# Shaping an antibody against a Leifsonia helix-turn-helix regulator

A glutamine on one of the target's helices sits amid the antibody's light chain, hydrogen-bonded to a tyrosine and a serine and pressed against a phenylalanine. The target is a Leifsonia transcriptional regulator with an XRE-family helix-turn-helix domain, and the binder is an antibody Fv. Structures and binding outcomes here all come from computation, not measurement.

Target: MEVAMSLVARIDSPESLGRAIEQARLLRGLSQRELARMLGTDQKYVWELENGKSTVAIQRLLRASDLLGVTLLAELDEKGTDQ

Starting design: VH: QVQLKQSGAELVRPGASVKLSCKASGYNITNYATNWLKKRPGQGLEWIARIDPGNGETYYNENFKDKATLTAEKSSSNVYMQLSSLTSEDSAVYFCARSSASIENYPIQIFHVWGTGTTVTVSS VL: DIVMTQSQKFMSTSGGDRVSITCKTSQNDSNKWAWFQQKPGQSPKLLIYSQLFMRTGVSDRFTGSGSGTEFIFTISYAQSEDLADYFCHQNPHDPATFGAGTKLELK

The two are predicted to dock like this:
């Protein structure tokens, strides 16, 4: 029996988090501008987020996770289809 | 259990045509695109074409537009590729592979689910 | 068409060593590339997408890295089960194109 396949990324830095968001956006066929509209922000903010710009809160969350041996994972849904 | 099963090996003469099949199970083929790819020894995979059975649209690599024709039969969950006017250059293993259906300006092709491959040998 | 070039057709391992396979692209904005493994008589198997995502069940010995026009697939310590062809792929640009492959062999 074959289980549904997933693509999984380990999130250990603002850069890996940003890359995961970028790939998820692209899988849905969204431009940075469109995602920015959905978030109520501008394209520059989305570009910075996807390139690893982060807040102190995010940095500390990731650091604490690393120090405590908590593995953060991002999973892309490979079925990636509309209804 | 998502699977793509392909028809068996083909031995054909130059100038003939062959129709290869790819049967999907474990998912609805109208929700995904089905791609066909060619593999010859020592060469990279070549993307031939894809079909979106949901809307019936097909997209062909320019290098294969006069060689390959894709069709789908939704009721049997089959996708077909017909190769025409066969030459020795067409001897290869042909794979079908699933990808997401094209729905926006950025069609992303993740080839995660592959068929078993069909070897076509064109002999004189 | 985007050309994917793997300059090394063969690589050798004695087991336990670090193996790096390089792929170069002809265009400098491809963010959506993948690494595949293919063993004789089998279908290609996606290992890594976008240097970050791994297929579930793939060993953490496999990593992808690189930027711009050069991408590197690394096996941190090679095992006999890793003997296979490895090839790169890009898909944001039509047509999807693939490297010719690098065969990992035992010394």
């Amino acid at each position: 029996m074959e289980v549904a396949m997933s693509l999984v990324a380990r999130i250990d830095s603002p850069e890996s988090l940003g890359r995961a968001i970028e790939q998820a956006r692209l899988l849905r066929g969204l431009s940075q501008r469109e995602l920015a509209r959905m978030l109520g922000t501008d394209q520059k903010y989305v570009w910075e987020l996807e390139n690893g710009k982060s807040t102190v809160a995010i940095q500390r969350l990731l650091r604490a996770s690393d120090l405590l041996g908590v593995t953060l994972l991002a999973e892309l849904d490979e079925k990636g289809t509309d209804q | 259990q998502v699977q793509l099963k392909q028809s068996g090996a083909e031995l054909v003469r130059p100038g003939a045509s062959v129709k290869l099949s790819c049967k999907a199970s474990g998912y609805n083929i109208t929700n995904y695109a089905t791609n066909w790819l060619k593999k010859r020894p020592g060469q990279g995979l070549e993307w031939i074409a894809r079909i979106d059975p949901g809307n019936g649209e097909t997209y062909y690599n320019e290098n294969f537009k006069d060689k390959a024709t894709l069709t789908a039969e939704k009721s049997s969950s089959n996708v077909y590729m017909q190769l025409s006017s066969l030459t020795s250059e067409d001897s290869a293993v042909y794979f079908c592979a699933r990808s997401s259906a094209s729905i926006e300006n950025y069609p992303i092709q993740i080839f995660h689910v592959w068929g078993t491959g069909t070897t076509v040998t064109v002999s004189s | 068409d985007i050309v994917m070039t793997q300059s090394q057709k063969f690589m050798s391992t004695s087991g336990g060593d670090r193996v790096s396979i390089t792929c170069k692209t002809s265009q400098n904005d491809s963010n959506k590339w993948a690494w595949f493994q293919q063993k004789p008589g089998q279908s290609p198997k996606l290992l890594i997408y976008s240097q970050l995502f791994m297929r579930t069940g793939v060993s953490d010995r496999f990593t992808g890295s690189g930027s711009g026009t050069e991408f590197i697939f690394t096996i941190s310590y090679a095992q006999s089960e890793d003997l296979a062809d490895y090839f790169c792929h890009q898909n944001p640009h039509d047509p999807a194109t693939f490297g010719a492959g690098t065969k990992l062999e035992l010394k």

Numbering runs sequentially along each chain. Binder residues are marked heavy or light, and unmarked residues are the target's.

Initially, light CDR-L2 lies along the target's Leu7–Ala9 strand and the helix carrying that glutamine, Gln23. Heavy CDR-H3 covers Leu26 and Leu27, while CDR-H1 meets the tail at Lys79. Each mutant is built on the current lead and compared with it, beginning with the starting design.

## The edges of the site

In the model, does heavy Y32W/V113A with light M54Y tighten or loosen the complex?

Result: Neither; predicted binding is about unchanged. In CDR-H1, heavy Trp32 trades the tyrosine's hold on Lys79 for packing on Gly80 and a hydrogen bond to Asp82. Heavy position 113 stays marginal, and light Tyr54 keeps the backbone bond to Val8. The binder shifts, and gains and losses may cancel.

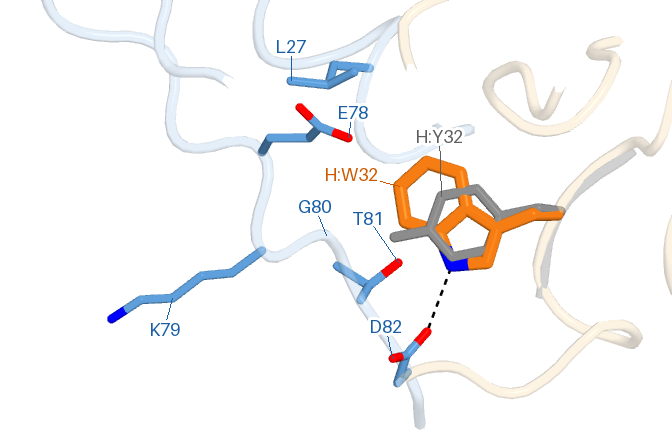
Heavy Y32W near Lys79, Gly80 and Asp82, with the old side chain gray, the new one orange and target residues blue. Here and below, any dashes link polar atoms that lie close in one sampled model; the discussion ignores those that don't recur across predictions.

Does light N31R give the target a stronger partner than the current lead?

Result: No, the prediction is for an equivalent one. This CDR-L1 asparagine only brushes Gln23, whereas arginine hydrogen-bonds to it through the backbone and forms a salt bridge with Glu22. Exposed charge pairs often earn little, since water already satisfies both partners.

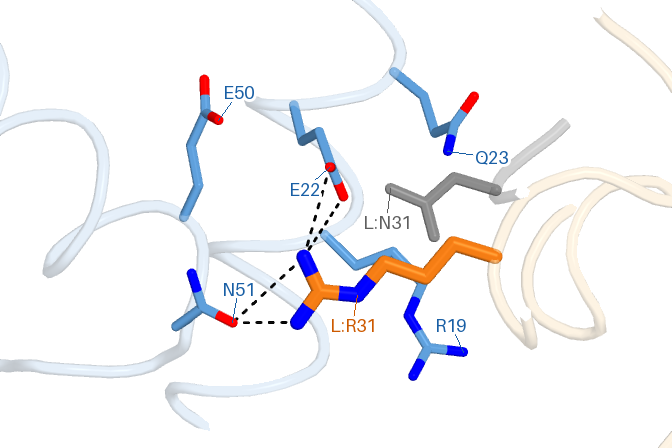
Light N31R beside Arg19, Glu22 and Gln23.

## The light chain against strand and helix

If we introduce heavy N31I/V113R with light Y49P, should we expect improvement?

Result: No, expect a decline. The model cannot place this mutant reliably, so its contacts are unknown. Both heavy positions were peripheral, but light Tyr49, a framework residue, packed on Leu7 and hydrogen-bonded to Gln23. That makes the proline a plausible but unproven cause.

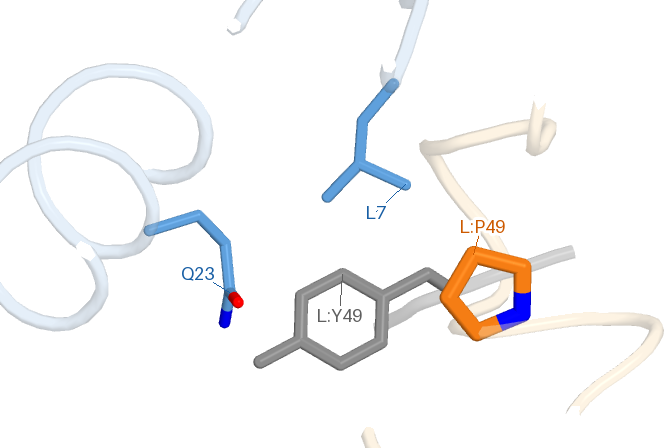
Light Y49P with Leu7 and Gln23.

Which is predicted to bind more strongly, heavy Y32D with light Y49G/L52Y, or the current lead?

Result: The current lead, and the mutant's placement is again uncertain. The swaps remove the rings that touched Lys79, Leu7 and Gln23. They also put a bulky tyrosine where light Leu52 fitted against Ala9, Ser16, Arg19 and Ala20. Any of these could hurt.

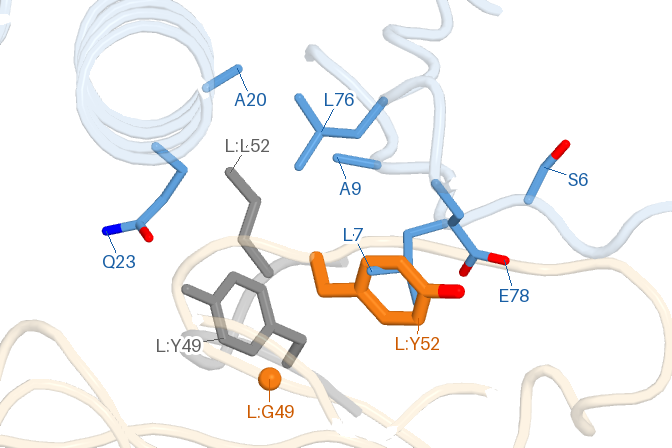
Light L52Y/Y49G, overlaid on the earlier pose, near Leu7, Ala9, Ala20 and Gln23.

Does light M54Y alone weaken or strengthen binding?

Result: It strengthens predicted binding and becomes the current lead. The contacts do not explain why: either residue pairs with Val8 backbone to backbone, and heavy His112 even loses its packing on Glu78. The same swap brought no net gain alongside heavy Y32W/V113A, so those may have offset it.

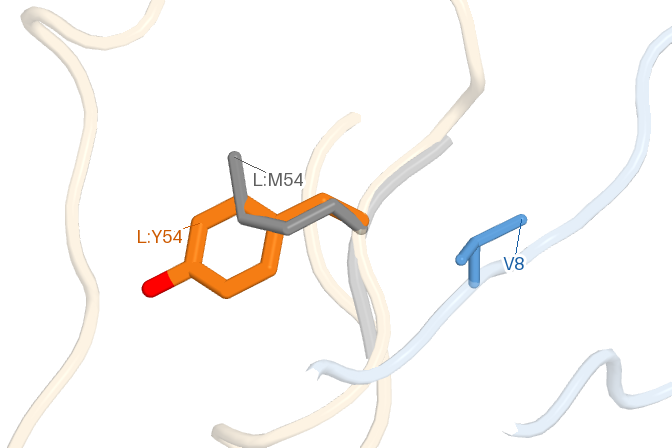
Light M54Y next to Val8.

Does heavy P107H with light Y49I/R55A tighten or loosen the modelled complex?

Result: It loosens it. Heavy position 107 has no lasting contact either way. Light Ile49 loses the tyrosine's hydrogen bond to Gln23 and its packing on Gln23 and Leu76, while light Ala55 gives up the arginine's contact with Met5. Both shorter side chains may contribute.

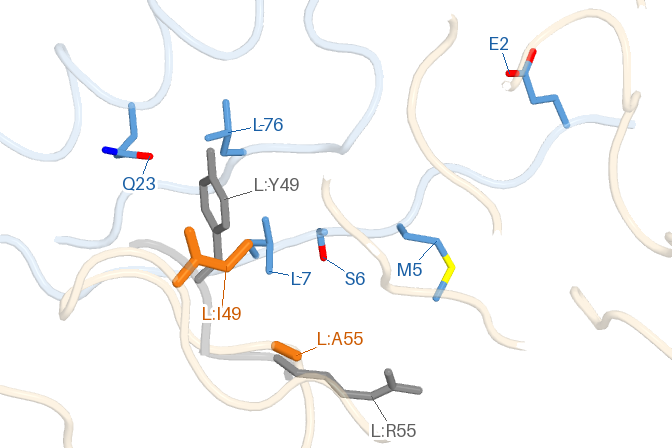
Light Y49I/R55A among Met5, Leu7, Gln23 and Leu76.

## The heavy loops and the target's tail

Does heavy I110L make a stronger partner for the target?

Result: Yes, the model favors it, and it is carried forward. In CDR-H3, isoleucine packed only on Leu27, while leucine also reaches Leu7, Asp77 and Glu78. The two are equal in size, so branching farther from the backbone probably fits this spot better.

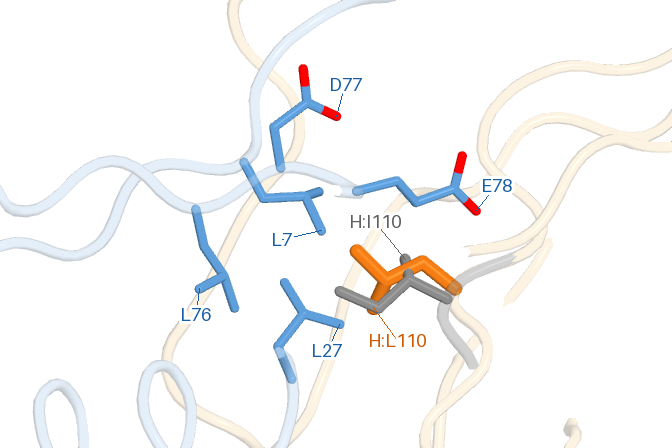
Heavy I110L among Leu7, Leu27, Asp77 and Glu78.

Should we expect heavy Y106F to improve the binder?

Result: No, expect no meaningful change. The tyrosine only grazes Leu26 and Gly29, and phenylalanine makes no lasting contact. The hydroxyl seems dispensable.

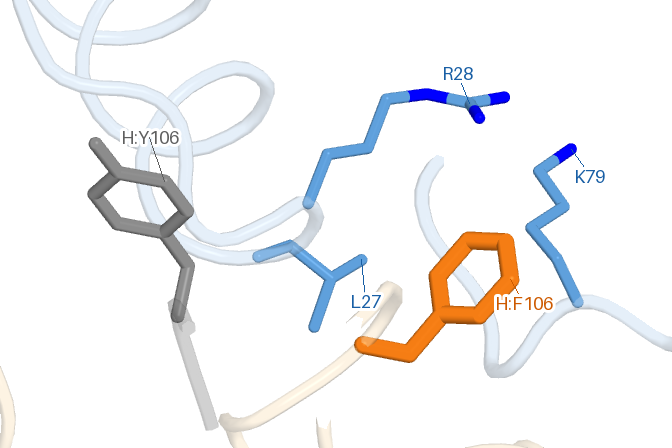
Heavy Y106F near Leu27, Arg28 and Lys79.

Rank heavy S99A/F111M with light Y54W against the current lead: which binds more strongly?

Result: The current lead, by a wide predicted margin, and the mutant finds no dependable position. Heavy Ser99 skimmed Glu78, heavy Phe111 bonded to it through the backbone, and light Tyr54 paired with Val8. Side chains may help position those backbones, but no single swap can be blamed.

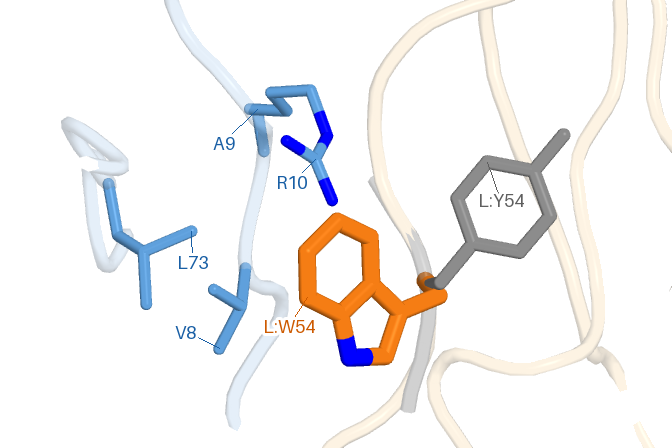
Light Y54W beside Val8, Ala9 and Arg10.

Does heavy Y32V weaken or strengthen binding?

Result: It weakens binding in the model. Tyrosine lies along Glu78, Lys79 and Gly80 and hydrogen-bonds to the Gly80 backbone. Valine touches only Thr81, and neighboring heavy Asn31 loses its bonds to that residue. A large ring with a polar group seems to suit this tail.

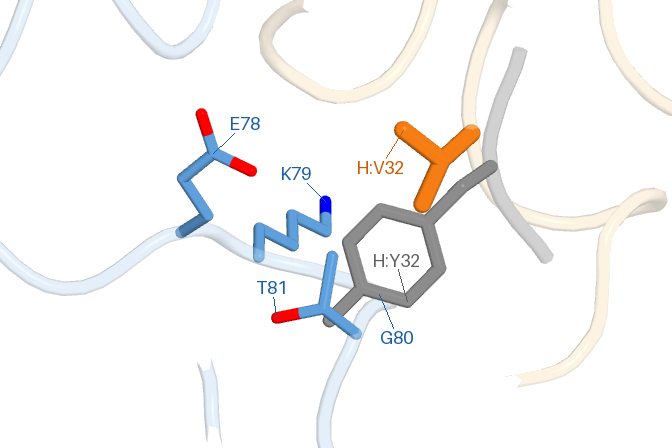
Heavy Y32V with the Glu78–Thr81 stretch.

In the model, does heavy N31S/H112F with light S30E tighten or loosen the complex?

Result: It tightens it, and all three swaps join the current lead. Heavy Phe112 gives up histidine's hydrogen bonds to Met5 and Asp77 but extends its packing to Ser6 and Leu7, and its backbone bonds to Glu78. Heavy Ser31 keeps the links to Asp82 and the Thr81 backbone, while light position 30 stays out of contact. Broader hydrophobic packing is a reasonable explanation, though no swap is tested alone.

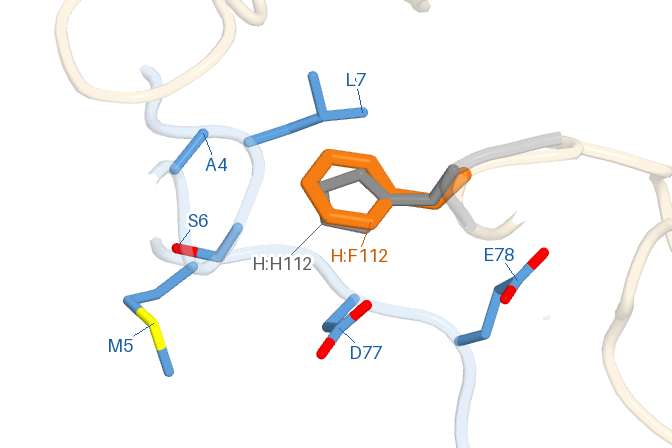
Heavy H112F among Met5, Ser6, Leu7 and Glu78.

## CDR-H3 along the helices

Does heavy I108P offer the target a stronger partner?

Result: No, a far weaker one is predicted. Isoleucine packs on Leu26 and Leu27 and pairs with the Leu26 backbone, and proline keeps none of this. Heavy Ser100 and heavy Phe112 also lose their bonds to the tail. Proline is rigid and lacks an amide hydrogen, so it probably distorts the loop.

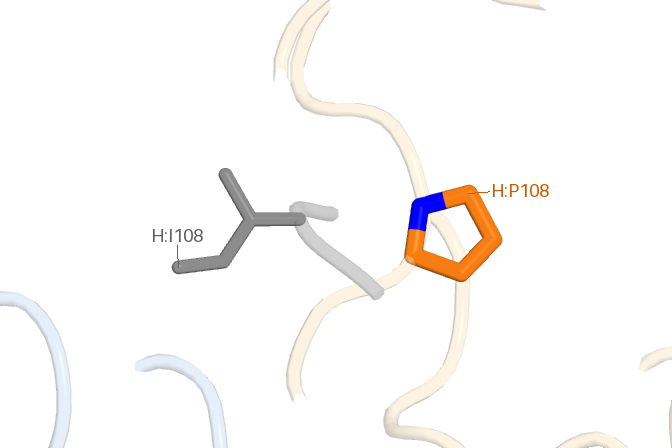
Heavy I108P, with no target residue near enough to be drawn.

If we introduce heavy D52Y/I103N/E104K, should the binder improve?

Result: No, expect a decline. Heavy position 52, in CDR-H2, stays clear of the target. Heavy Asn103 exchanges isoleucine's packing on Arg28 for a bond to the Gly29 backbone. Heavy Glu104 sat close to like-charged Glu34 but formed a salt bridge with Arg37, and lysine engages neither. CDR-H1 also loses some hold on the tail.

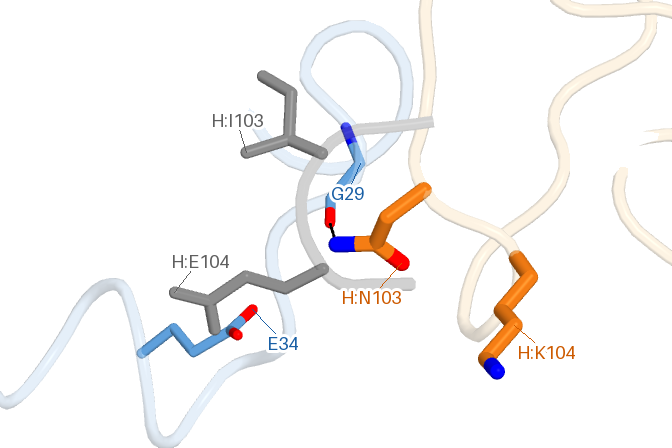
Heavy I103N/E104K near Gly29 and Glu34.

Which binds more strongly, heavy D52Y/A101R/E104K or the current lead?

Result: The current lead, according to the model. Heavy position 101 hardly meets the tail as either alanine or arginine. The Arg37 salt bridge disappears again, along with heavy Asn105's backbone pairing with Gly29. The charge reversal is a likely culprit, but heavy D52Y accompanies it both times.

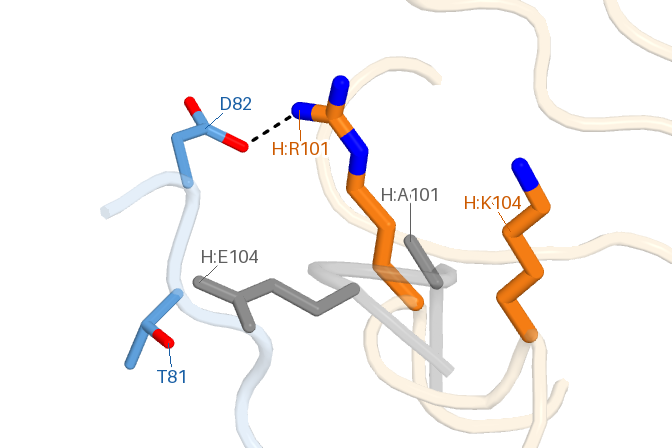
Heavy E104K/A101R with Thr81 and Asp82.

## Around Leu7 and the neighboring loops

Does light R55A alone weaken or strengthen binding?

Result: It weakens predicted binding. Both residues only skim Ser6 and Leu7, so direct contacts explain little. Heavy Ser100 loses its bond to the Lys79 backbone, hinting at an indirect effect. This swap may also account for some of the earlier decline with heavy P107H and light Y49I.

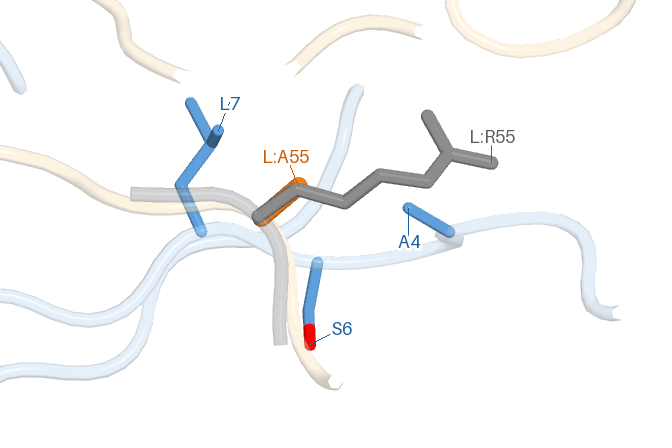
Light R55A beside Ala4, Ser6 and Leu7.

Does heavy S99N/S100M/N105L tighten or loosen the modelled complex?

Result: It loosens it greatly. Heavy Asn99 loses serine's faint touch on Glu78. Heavy Met100 packs on Leu7, Leu76 and Asp77 but gives up Leu27 and the Lys79 bond. Heavy Leu105 rests on Arg28, abandoning asparagine's hydrogen bonds to Gly29 and Glu34. The new packing apparently cannot replace those polar links.

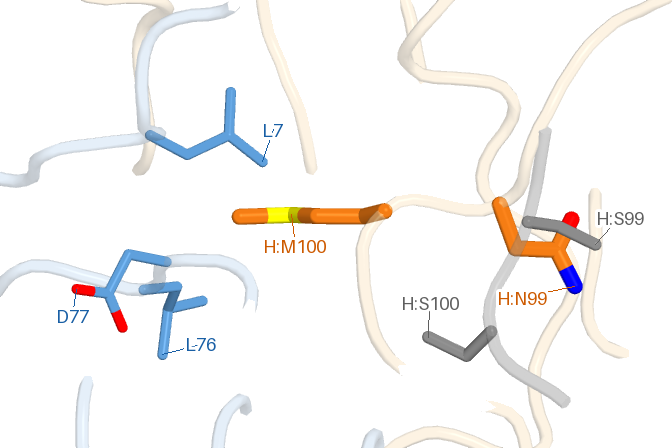
Heavy S100M/S99N near Leu7, Leu76 and Asp77.

Does heavy F112P with light N31D/R55Y give the target a stronger partner?

Result: No, the model predicts a much weaker one. Light Asp31 gains a salt bridge with Arg19, and light Tyr55 packs on Met5, Ser6 and Leu7. Heavy Pro112, however, loses phenylalanine's packing on that stretch and its backbone bond to Glu78. The binder shifts and CDR-H1 loses tail contacts, with the proline the likeliest cause.

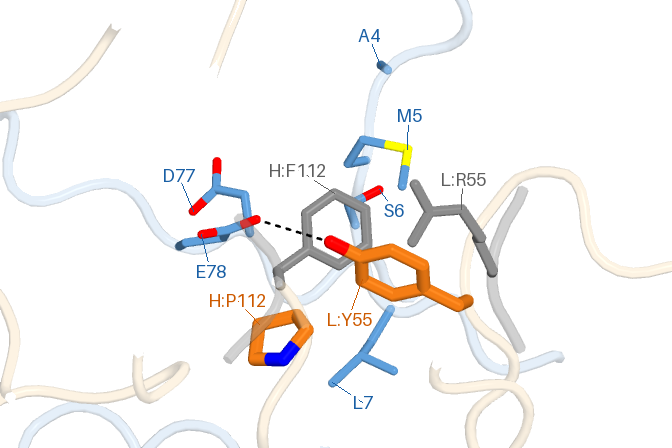
Heavy F112P and light R55Y around Met5, Ser6, Leu7 and Glu78.

Should we expect light F53H to improve the binder?

Result: No, expect a steep decline, with no trustworthy placement of the mutant. This CDR-L2 phenylalanine sits among Leu7, Val8, Ala9, Ala20, Gln23 and Leu76. Histidine is smaller and more polar, probably a poor match for that largely hydrophobic pocket.

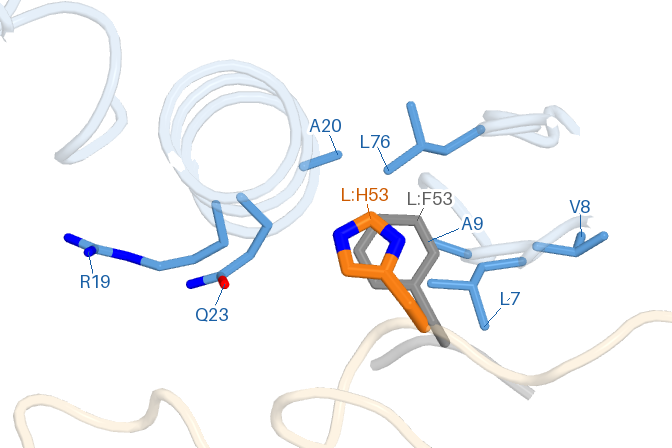
Light F53H among Leu7, Val8, Ala9, Ala20, Gln23 and Leu76.

## What the target wants

The best design carries heavy N31S/I110L/H112F and light S30E/M54Y. Its predicted binding is far better than the starting design's, though confidence in the modelled interface is only moderate.

Final design: VH: QVQLKQSGAELVRPGASVKLSCKASGYNITSYATNWLKKRPGQGLEWIARIDPGNGETYYNENFKDKATLTAEKSSSNVYMQLSSLTSEDSAVYFCARSSASIENYPIQLFFVWGTGTTVTVSS VL: DIVMTQSQKFMSTSGGDRVSITCKTSQNDENKWAWFQQKPGQSPKLLIYSQLFYRTGVSDRFTGSGSGTEFIFTISYAQSEDLADYFCHQNPHDPATFGAGTKLELK

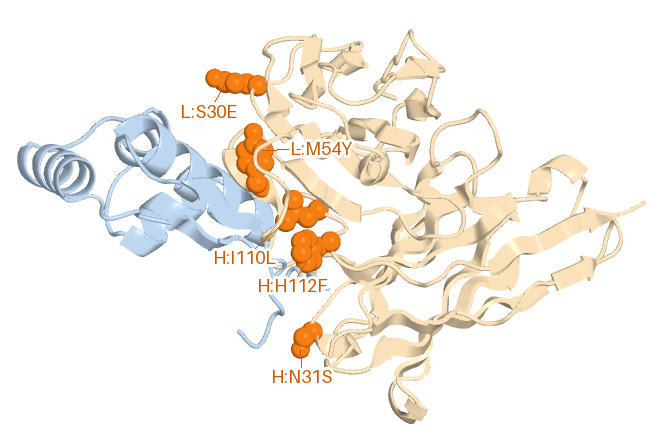
The final complex, with the target pale blue, the binder pale orange and changed side chains as orange spheres.

The predictions favor a hydrophobic center: light Phe53 between strand and helix, heavy Ile108 on Leu26 and Leu27, and heavy Leu110 on Leu27. Single swaps also support heavy Tyr32 along the tail and, for less clear reasons, light Tyr54 and light Arg55.

Combined swaps give softer support to heavy Phe112 over Met5–Leu7 and to polar partners around that center. These are light Tyr49 for Gln23, heavy Ser100 for the Lys79 backbone, heavy Asn105 for Gly29 and Glu34, and acidic heavy Glu104 for Arg37.

The model argues against proline where CDR-H3's backbone bonds to the target, a polar ring at light position 53, and a small side chain at heavy position 32. An extra salt bridge at the rim is not enough by itself to improve predicted binding.